# Shaping a helical minibinder against a YbaB/EbfC family protein

The starting design is a 67-residue minibinder that lays two helices and a loop against its target, a YbaB/EbfC family nucleoid-associated protein from Glycomycetaceae. Every structure and binding outcome described here comes from computational prediction, not measurement.

Target sequence: MSSEMDFKQQFQQQSRQVEEIAKSVEAEVSSDDSAVRVIVGAGGSIKDMELTHRAFQKSGAELGELIVDTLRKAERRVQEEMSSRMSEVFGRTISPDDLGRRPQDD

Starting design: SVEEAFERALDQLLDYYEEQGMEEAEAEEILASVVSILATLVSAGLLSIPSARRILRRVRRRLRRRR

A model of the two together, with the target as the first chain:
């Protein structure tokens, strides 16, 4: 058994863990009045949006601003969750990291 | 994308209003609201102008066909 194969396997495992986290991290946020609900994934991609009947009780400008605000809250929560999950991966698994780069010169 | 998600959410809400028996005056109010929402999303950088125009045209066409 070569240590080079073990090293490559560890790199591939970490890559899969990062990929799984990027696929699974989501935040679901609703506005305070429940007129808007969004689900945002990694990188801020929007995965779903729901507008309830309360949405059209607002002016269009009010609803637009509420959508923006709700999306921004969801993006922040995704970033926080991503940071937390990534810390678990790197804190648990030694990364010889393997984009071929050991950052000696960080 | 914001475009796809907003359009789906809007369609679901329009399905609801159409089942309630949406009248012409309500359809016009909804259209005006959609214009304002799209303008806000474009201003926030969440939607391109071509996408906003496409959604508006489709919603306008839909509201003309339903009551």
């Amino acid at each position: 058994m070569s240590s080079e194969m073990d090293f490559k396997q560890q790199f591939q495992q970490q890559s899969r863990q990062v990929e799984e986290i990027a696929k699974s991290v989501e935040a679901e946020v609703s506005s305070d009045d429940s007129a808007v609900r969004v689900i945002v994934g990694a990188g801020g991609s929007i995965k779903d949006m729901e507008l309830t009947h309360r949405a059209f009780q607002k002016s269009g400008a009010e609803l637009g601003e509420l959508i923006v605000d709700t999306l921004r809250k969801a993006e922040r929560r995704v970033q926080e969750e991503m940071s937390s999950r990534m810390s678990e991966v790197f804190g648990r698994t030694i990364s010889p990291d393997d984009l071929g780069r050991r950052p000696q010169d960080d | 994308s914001v475009e796809e998600a907003f359009e789906r959410a809007l369609d679901q809400l329009l399905d609801y209003y159409e089942e309630q028996g949406m009248e012409e005056a309500e359809a016009e109010e909804i259209l005006a609201s959609v214009v304002s929402i799209l303008a806000t999303l474009v201003s926030a950088g969440l939607l391109s102008i071509p996408s906003a125009r496409r959604i508006l045209r489709r919603v306008r066409r839909r509201l003309r066909r339903r009551r």

Binder helix 1 lies along the target's strands, from Ile46 to Leu51, and reaches target Phe56. Helix 2 and the following loop cover the target helix spanning Gly60 to Val68. All substitutions are in the binder, and each trial modifies the running best, initially the starting design.

## Trial 1: p.Leu14Met/p.Ser33His/p.Ser43Ala

Leu14 in helix 1 and Ser43 in helix 2 have no lasting target contact, while Ser33 in helix 2 grazes target Gly60. What follows when all three change?

Result: Predicted binding is greatly reduced, and the model cannot place the binder reliably. Histidine's rigid ring may fit poorly beside Gly60, though no substitution is isolated.

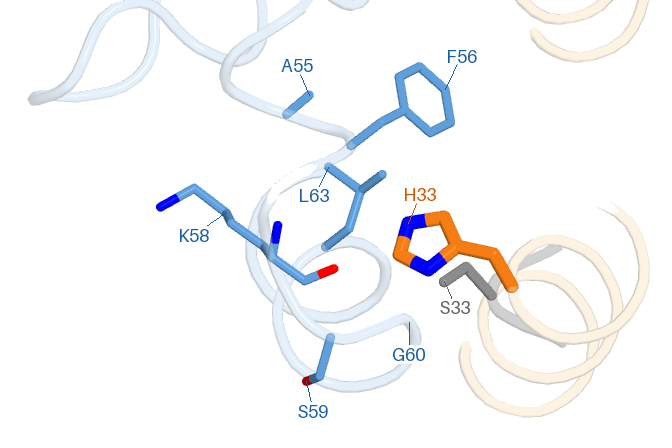
p.Ser33His near target Phe56 and Gly60, with the old side chain gray, the new one orange and target residues blue. Only one of the repeated predictions is pictured each time, with dashes for its possible hydrogen bonds; the text goes by what most predictions agree on, which may be fewer bonds.

## Trial 2: p.Phe6Ala/p.Ile30Val/p.Ile37Glu

Phe6 in helix 1 rests against target Met49, Leu51 and Ile67. In helix 2, Ile30 meets target Phe56, and Ile37 meets Gly60 and Leu63. How do two smaller residues and an acid fare?

Result: The combination is predicted to be very harmful, leaving no dependable binding position. Removing nonpolar bulk while putting a charge on a greasy surface is the likely cost.

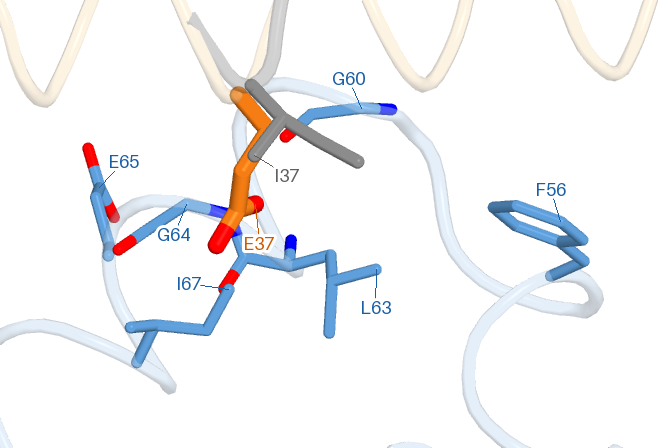
p.Ile37Glu, overlaid on the earlier pose, near target Gly60 and Leu63.

## Trial 3: p.Ala5Arg/p.Leu13Lys/p.Ile30Ser

Ala5 in helix 1 touches target Ile46 and Asp48, Leu13 touches His53 and Phe56, and Ile30 also meets Phe56. Can polar residues take these places?

Result: By the model, this variant is far less likely to bind, and its placement is uncertain. The target's Phe56 ring probably suffers from losing nonpolar partners.

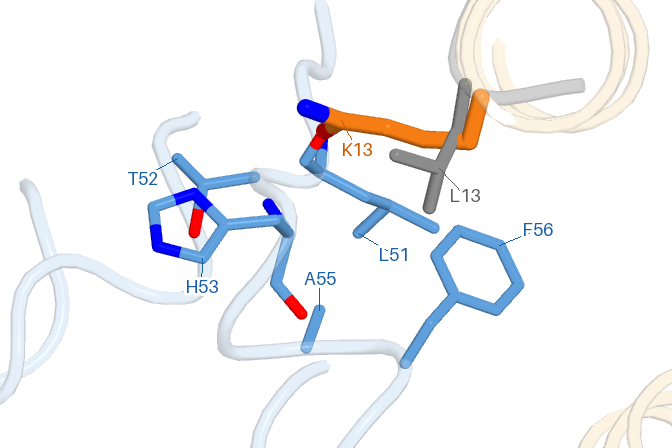
p.Leu13Lys near target His53 and Phe56.

## Trial 4: p.Thr40Val

Thr40 in helix 2 sits against target Gly64 and Glu65. What does exchanging its hydroxyl for a methyl group do?

Result: Predicted binding is improved, and this design becomes the running best. Val40 touches the same residues. A similarly shaped but nonpolar side chain probably buries more easily over the backbone that glycine leaves exposed.

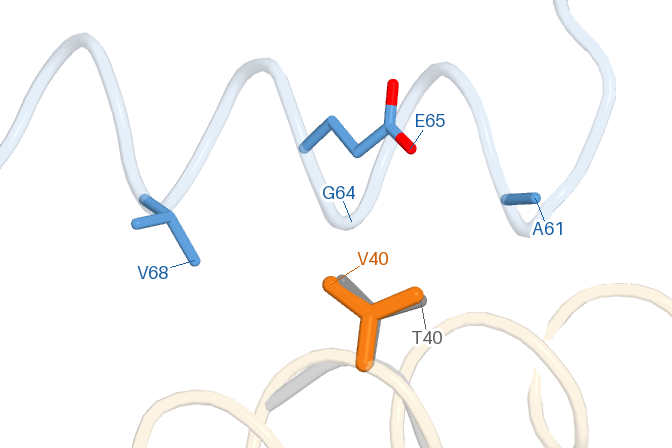
p.Thr40Val near target Gly64 and Glu65.

## Trial 5: p.Arg8Ala/p.Tyr17Arg

In helix 1 of the running best, Arg8 brushes target Lys47 and Asp48. Tyr17 hydrogen-bonds to the target's His53 backbone and leans on Phe56. What happens when both are replaced?

Result: The pair is predicted to be harmful. The binder shifts, Ala8 makes no lasting contact, Arg17 only skims Phe56, and Leu13 leaves His53. Losing tyrosine's ring and hydrogen bond may explain it.

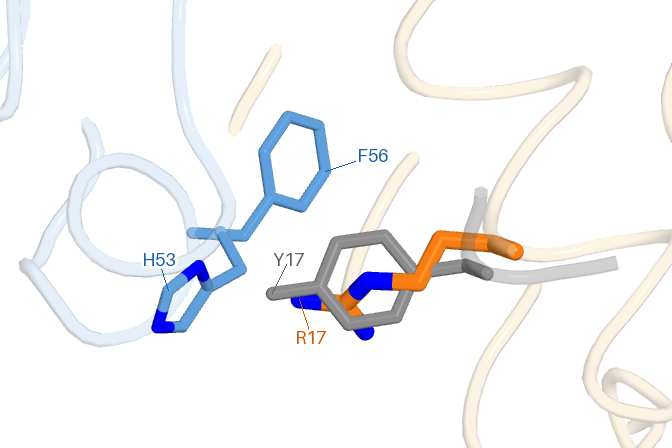
p.Tyr17Arg near target His53 and Phe56.

## Trial 6: p.Ser33Ala

Ser33 lightly touches target Phe56 and Gly60. Does its hydroxyl matter?

Result: Predicted binding is reduced, even though Ala33 settles against Phe56. The contacts do not explain the decline, although this spot may favor a suitable polar group.

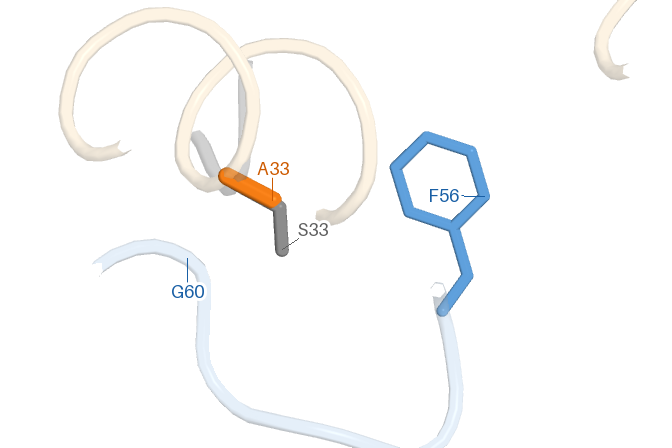
p.Ser33Ala near target Phe56 and Gly60.

## Trial 7: p.Leu41Tyr/p.Leu46Pro

Leu41 in helix 2 contacts target Ile67, and Leu46 in the binder's loop contacts target Val68. How do tyrosine and proline compare?

Result: The model rates binding as much less likely and finds no trustworthy arrangement. Tyrosine may crowd the target helix, or proline may distort the loop.

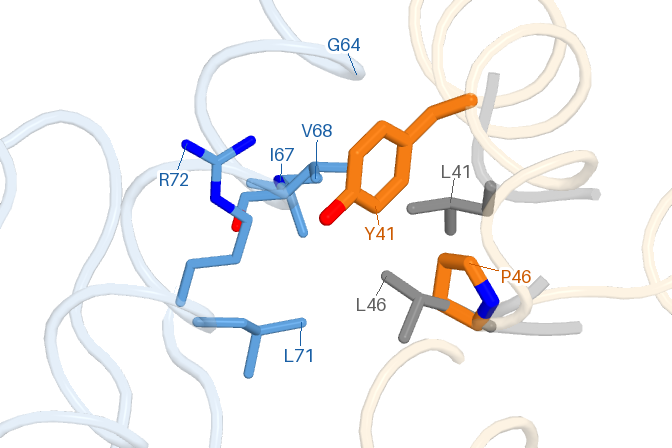
p.Leu41Tyr/p.Leu46Pro, overlaid on the earlier pose, near target Ile67 and Val68.

## Trial 8: p.Ala9Gln/p.Tyr17Arg

Ala9 in helix 1 faces target Met49, Glu50 and Leu51, while Tyr17 holds the His53 backbone and Phe56. What do glutamine and arginine bring?

Result: Predicted binding is reduced, and the binder docks differently. Gln9 hydrogen-bonds to target Gln14 and the Phe90 backbone, also resting on Phe90, while Arg17 meets target Phe7. Both substitutions plausibly weaken the original nonpolar fit.

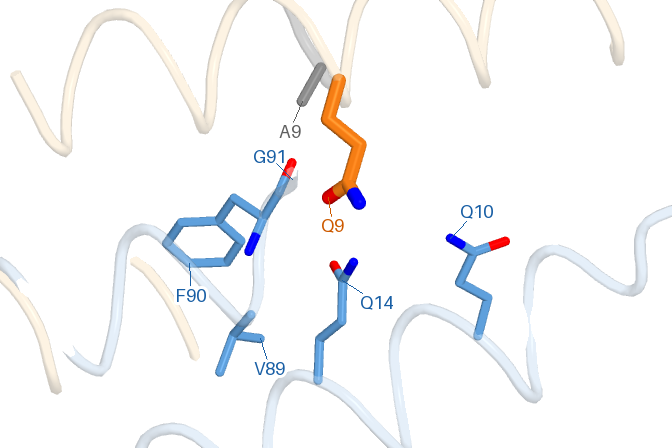
p.Ala9Gln, with the old binder overlaid on the new pose, near target Gln14 and Phe90.

## Trial 9: p.Ser33Gln/p.Leu46Lys

Ser33 skims target Phe56 and Gly60, and binder Leu46 lies on target Val68. What is the effect of long polar side chains here?

Result: The pair is predicted to be helpful and joins Val40 in the running best. Gln33 hydrogen-bonds to the backbone of target Phe56 and Lys58 and rests on Gly60. Lys46 lies along target Val68 and Leu71 and forms a salt bridge with Glu75, despite the like charge of nearby Arg72. Extra reach probably allows these polar links, but either substitution could account for the gain.

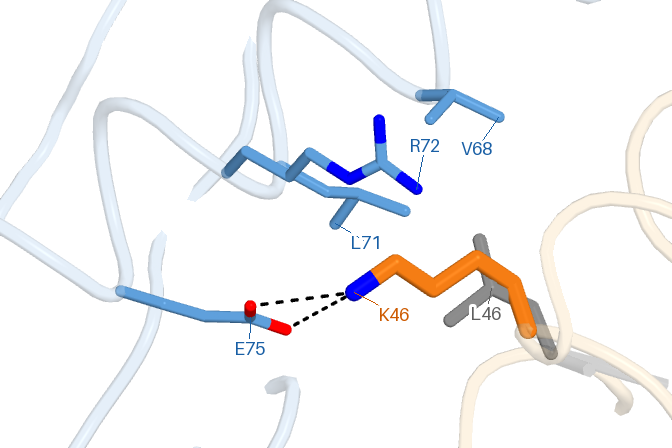
p.Leu46Lys near target Val68, Leu71, Arg72 and Glu75.

## Trial 10: p.Ala9Leu/p.Ser36Pro/p.Ser43Gly

Ala9 contacts target Met49, Glu50 and Leu51. In helix 2, Ser36 sits on target Gly60, and Ser43 has no regular partner. How does this trio perform?

Result: Predicted binding is sharply reduced, with no reliable docking. Proline and glycine both tend to destabilize helices, so damage to helix 2 could mask whatever Leu9 does.

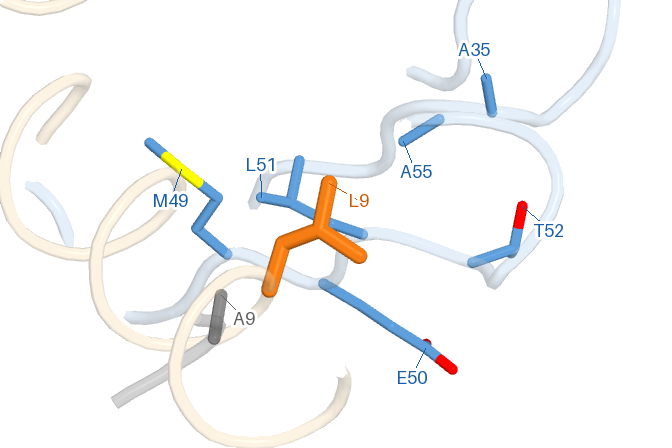
p.Ala9Leu, overlaid on the earlier pose, near target Met49 and Leu51.

## Trial 11: p.Arg8Lys/p.Ala9Leu/p.Leu13Ile

In helix 1, Arg8 now forms a salt bridge with target Asp48. Ala9 faces Met49, Glu50 and Leu51, and Leu13 touches Leu51, Thr52 and Phe56. What comes of reshaping this face?

Result: This variant is more likely to bind, by the model, and all three substitutions enter the running best. Lys8 loses the salt bridge, Leu9 reaches target Met49, Leu51 and Ile67, and Ile13 keeps Leu51 and Phe56. Binder Phe6 trades Leu51 and Ile67 for target Ile46 and Leu71, Leu10 leaves Phe56, and Gln12 gains a hydrogen bond to the Met49 backbone. Leucine may fill the space between target strand and helix better, though its contribution is not isolated.

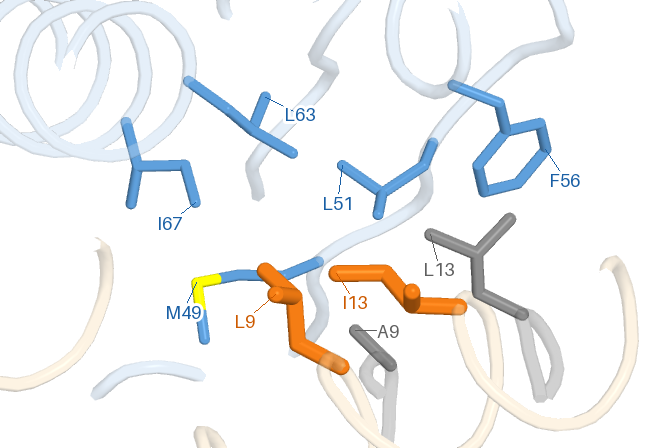
p.Leu13Ile/p.Ala9Leu, with the old binder overlaid on the new pose, near target Met49, Leu51, Phe56 and Ile67.

## Trial 12: p.Ile37Val

Ile37 in helix 2 now rests on target Gly60. What difference does one less carbon make?

Result: The substitution is predicted to be harmful. Val37 touches Gly60 and Leu63, and binder Leu41 gains target Ile67, so the contacts offer no clear explanation. Isoleucine may simply fill the space better.

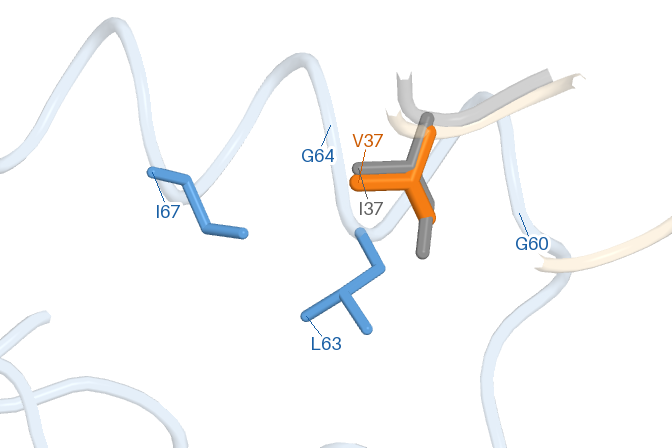
p.Ile37Val near target Gly60 and Leu63.

## Trial 13: p.Gln12Met/p.Gln33Glu

Gln12 in helix 1 hydrogen-bonds to the target backbone at Met49 and Leu51, and Gln33 does so at Lys58. Can similarly sized residues stand in?

Result: Predicted binding is greatly reduced, and the binder shifts. Met12 grazes target Ile94, Glu33 meets target Phe11 and Ser15, and Ile13 loses Phe56. Neither new side chain can donate a hydrogen bond as glutamine does, which likely removes backbone anchors.

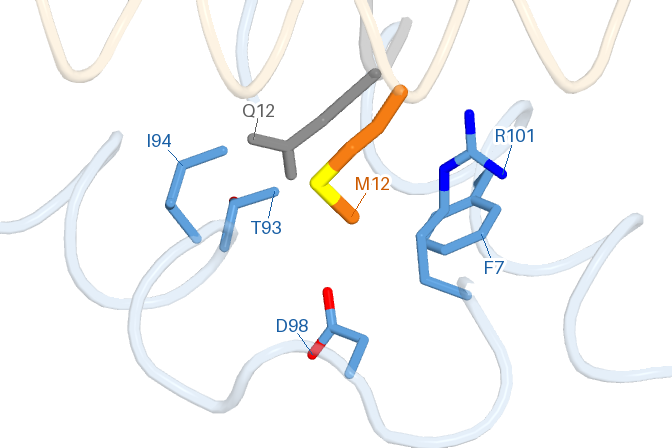
p.Gln12Met, with the old binder overlaid on the new pose, near target Ile94.

## Trial 14: p.Leu9Phe/p.Gln33Asn

Leu9 nestles among target Met49, Leu51 and Ile67, while Gln33 bonds to the Lys58 backbone. How do a larger ring and a shorter amide fit?

Result: Binding becomes far less likely, by the model, which settles on no clear position. Phenylalanine may overfill its space, asparagine may fall short of the backbone, or both.

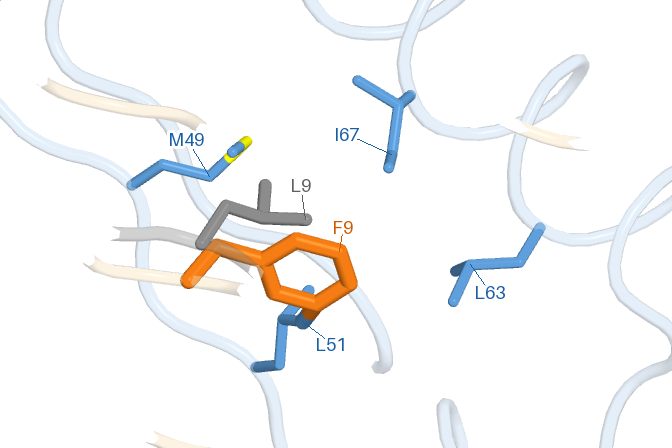
p.Leu9Phe near target Met49, Leu51 and Ile67.

## Trial 15: p.Phe6Glu/p.Ile37Met

Phe6 covers target Ile46, Met49 and Leu71, and Ile37 sits on Gly60. What happens with glutamate and methionine?

Result: The pair is predicted to be very harmful. Glu6 has no lasting contact, while Met37 touches Gly60 and Leu63. Binder Lys8, Gln12 and Val40 gain target Asp48, Glu50 and Ala61 respectively, but Leu9 loses Ile67, Ile13 loses Leu51, and Gln33 loses its Lys58 bond. Stripping the ring from a nonpolar patch is a likely cause, though methionine may contribute.

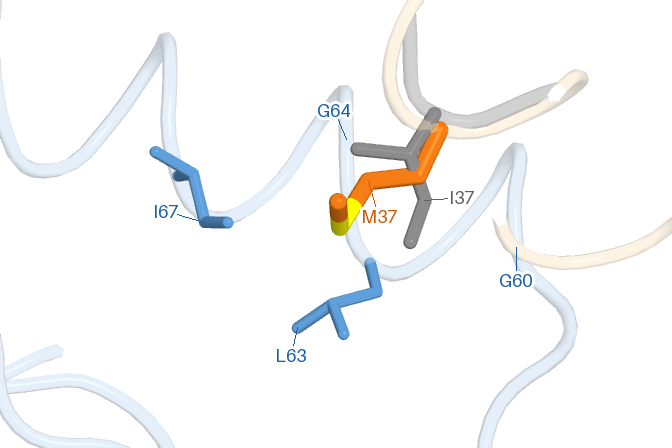
p.Ile37Met near target Gly60 and Leu63.

## Trial 16: p.Ile37Tyr

Ile37 lies against target Gly60, where the two helices meet. How does an aromatic side chain do there?

Result: Predicted binding is severely reduced, and no credible complex emerges. Tyrosine is probably too large. Together with the valine result, this suggests a space closely matched to isoleucine.

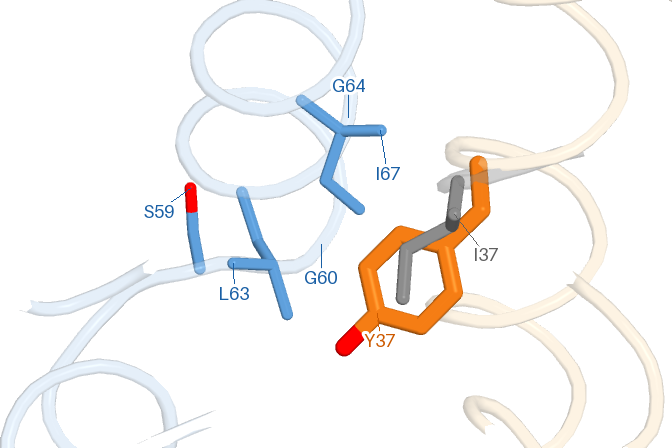
p.Ile37Tyr near target Gly60, Leu63 and Gly64.

## Trial 17: p.Val40His

Val40 covers target Gly64 and Glu65. What does histidine offer?

Result: This design is less likely to bind, by the model. His40 adds target Ala61, binder Ser36 hydrogen-bonds to the Ala61 backbone, and Ile37 gains Gly64, but Lys46 leaves Val68. As with threonine, a polar side chain seems to suit this spot less than valine.

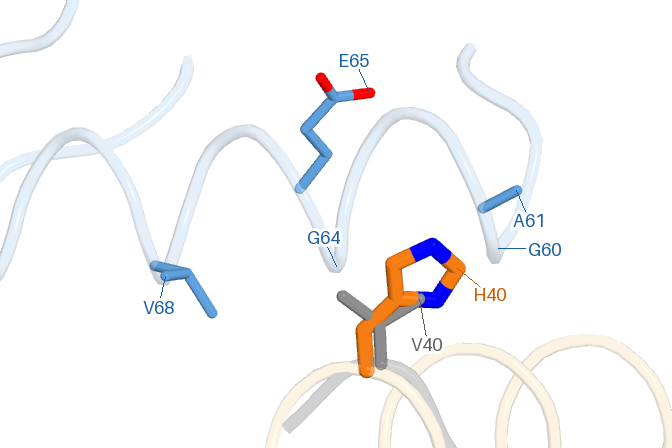
p.Val40His near target Ala61, Gly64 and Glu65.

## Trial 18: p.Ile13Ala/p.Ser36Ile/p.Leu41Ile

Ile13 contacts target Leu51 and Phe56, Ser36 sits on Gly60, and Leu41 brushes Gly64, Ile67 and Val68. What does redistributing their bulk do?

Result: The set is predicted to be highly harmful, and the binder's position is left unresolved. Alanine may leave a gap beside Phe56, while Ile36 may crowd Gly60.

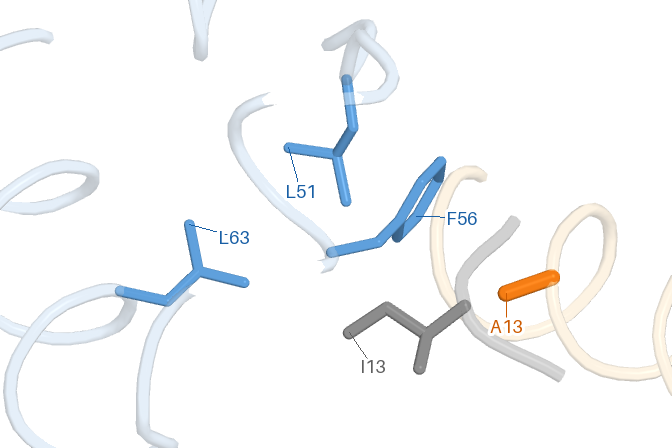
p.Ile13Ala, overlaid on the earlier pose, near target Leu51 and Phe56.

## The overall best design

The best design comes from trial 11 and carries p.Arg8Lys/p.Ala9Leu/p.Leu13Ile/p.Ser33Gln/p.Thr40Val/p.Leu46Lys. Its predicted binding is greatly improved over the start, and its interface is modelled with confidence.

Final design: SVEEAFEKLLDQILDYYEEQGMEEAEAEEILAQVVSILAVLVSAGKLSIPSARRILRRVRRRLRRRR

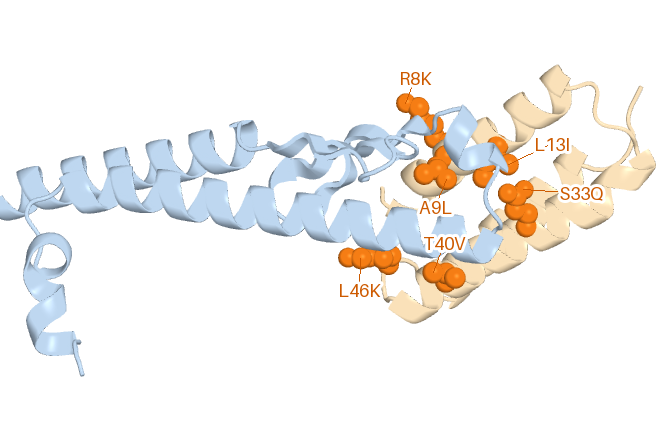
The whole final complex, with the target pale blue, the binder pale orange and side chains that differ from the start as orange spheres.

## What this target wants from a binder

Along helix 1, the predictions favor nonpolar cover: Phe6 over target Ile46, Met49 and Leu71, Leu9 among Met49, Leu51 and Ile67, and Ile13 and Tyr16 against Phe56. Along helix 2, they favor a close fit to the target's glycines, with small Ser36 and branched Ile37 at Gly60, and Val40 at Gly64.

The favored polar residues have specific partners. Binder Gln12 and Gln33 hydrogen-bond to the target backbone, and Lys46 runs past Val68 to pair with Glu75. Of the retained substitutions, only Val40 is shown to help predicted binding on its own.

The predictions disfavor valine or tyrosine at binder position 37, histidine at 40 and alanine at 33. Less certainly, because these come from combined substitutions, they argue against charges on the nonpolar patches, oversized rings in tight spaces, loss of the glutamine anchors and proline within helix 2.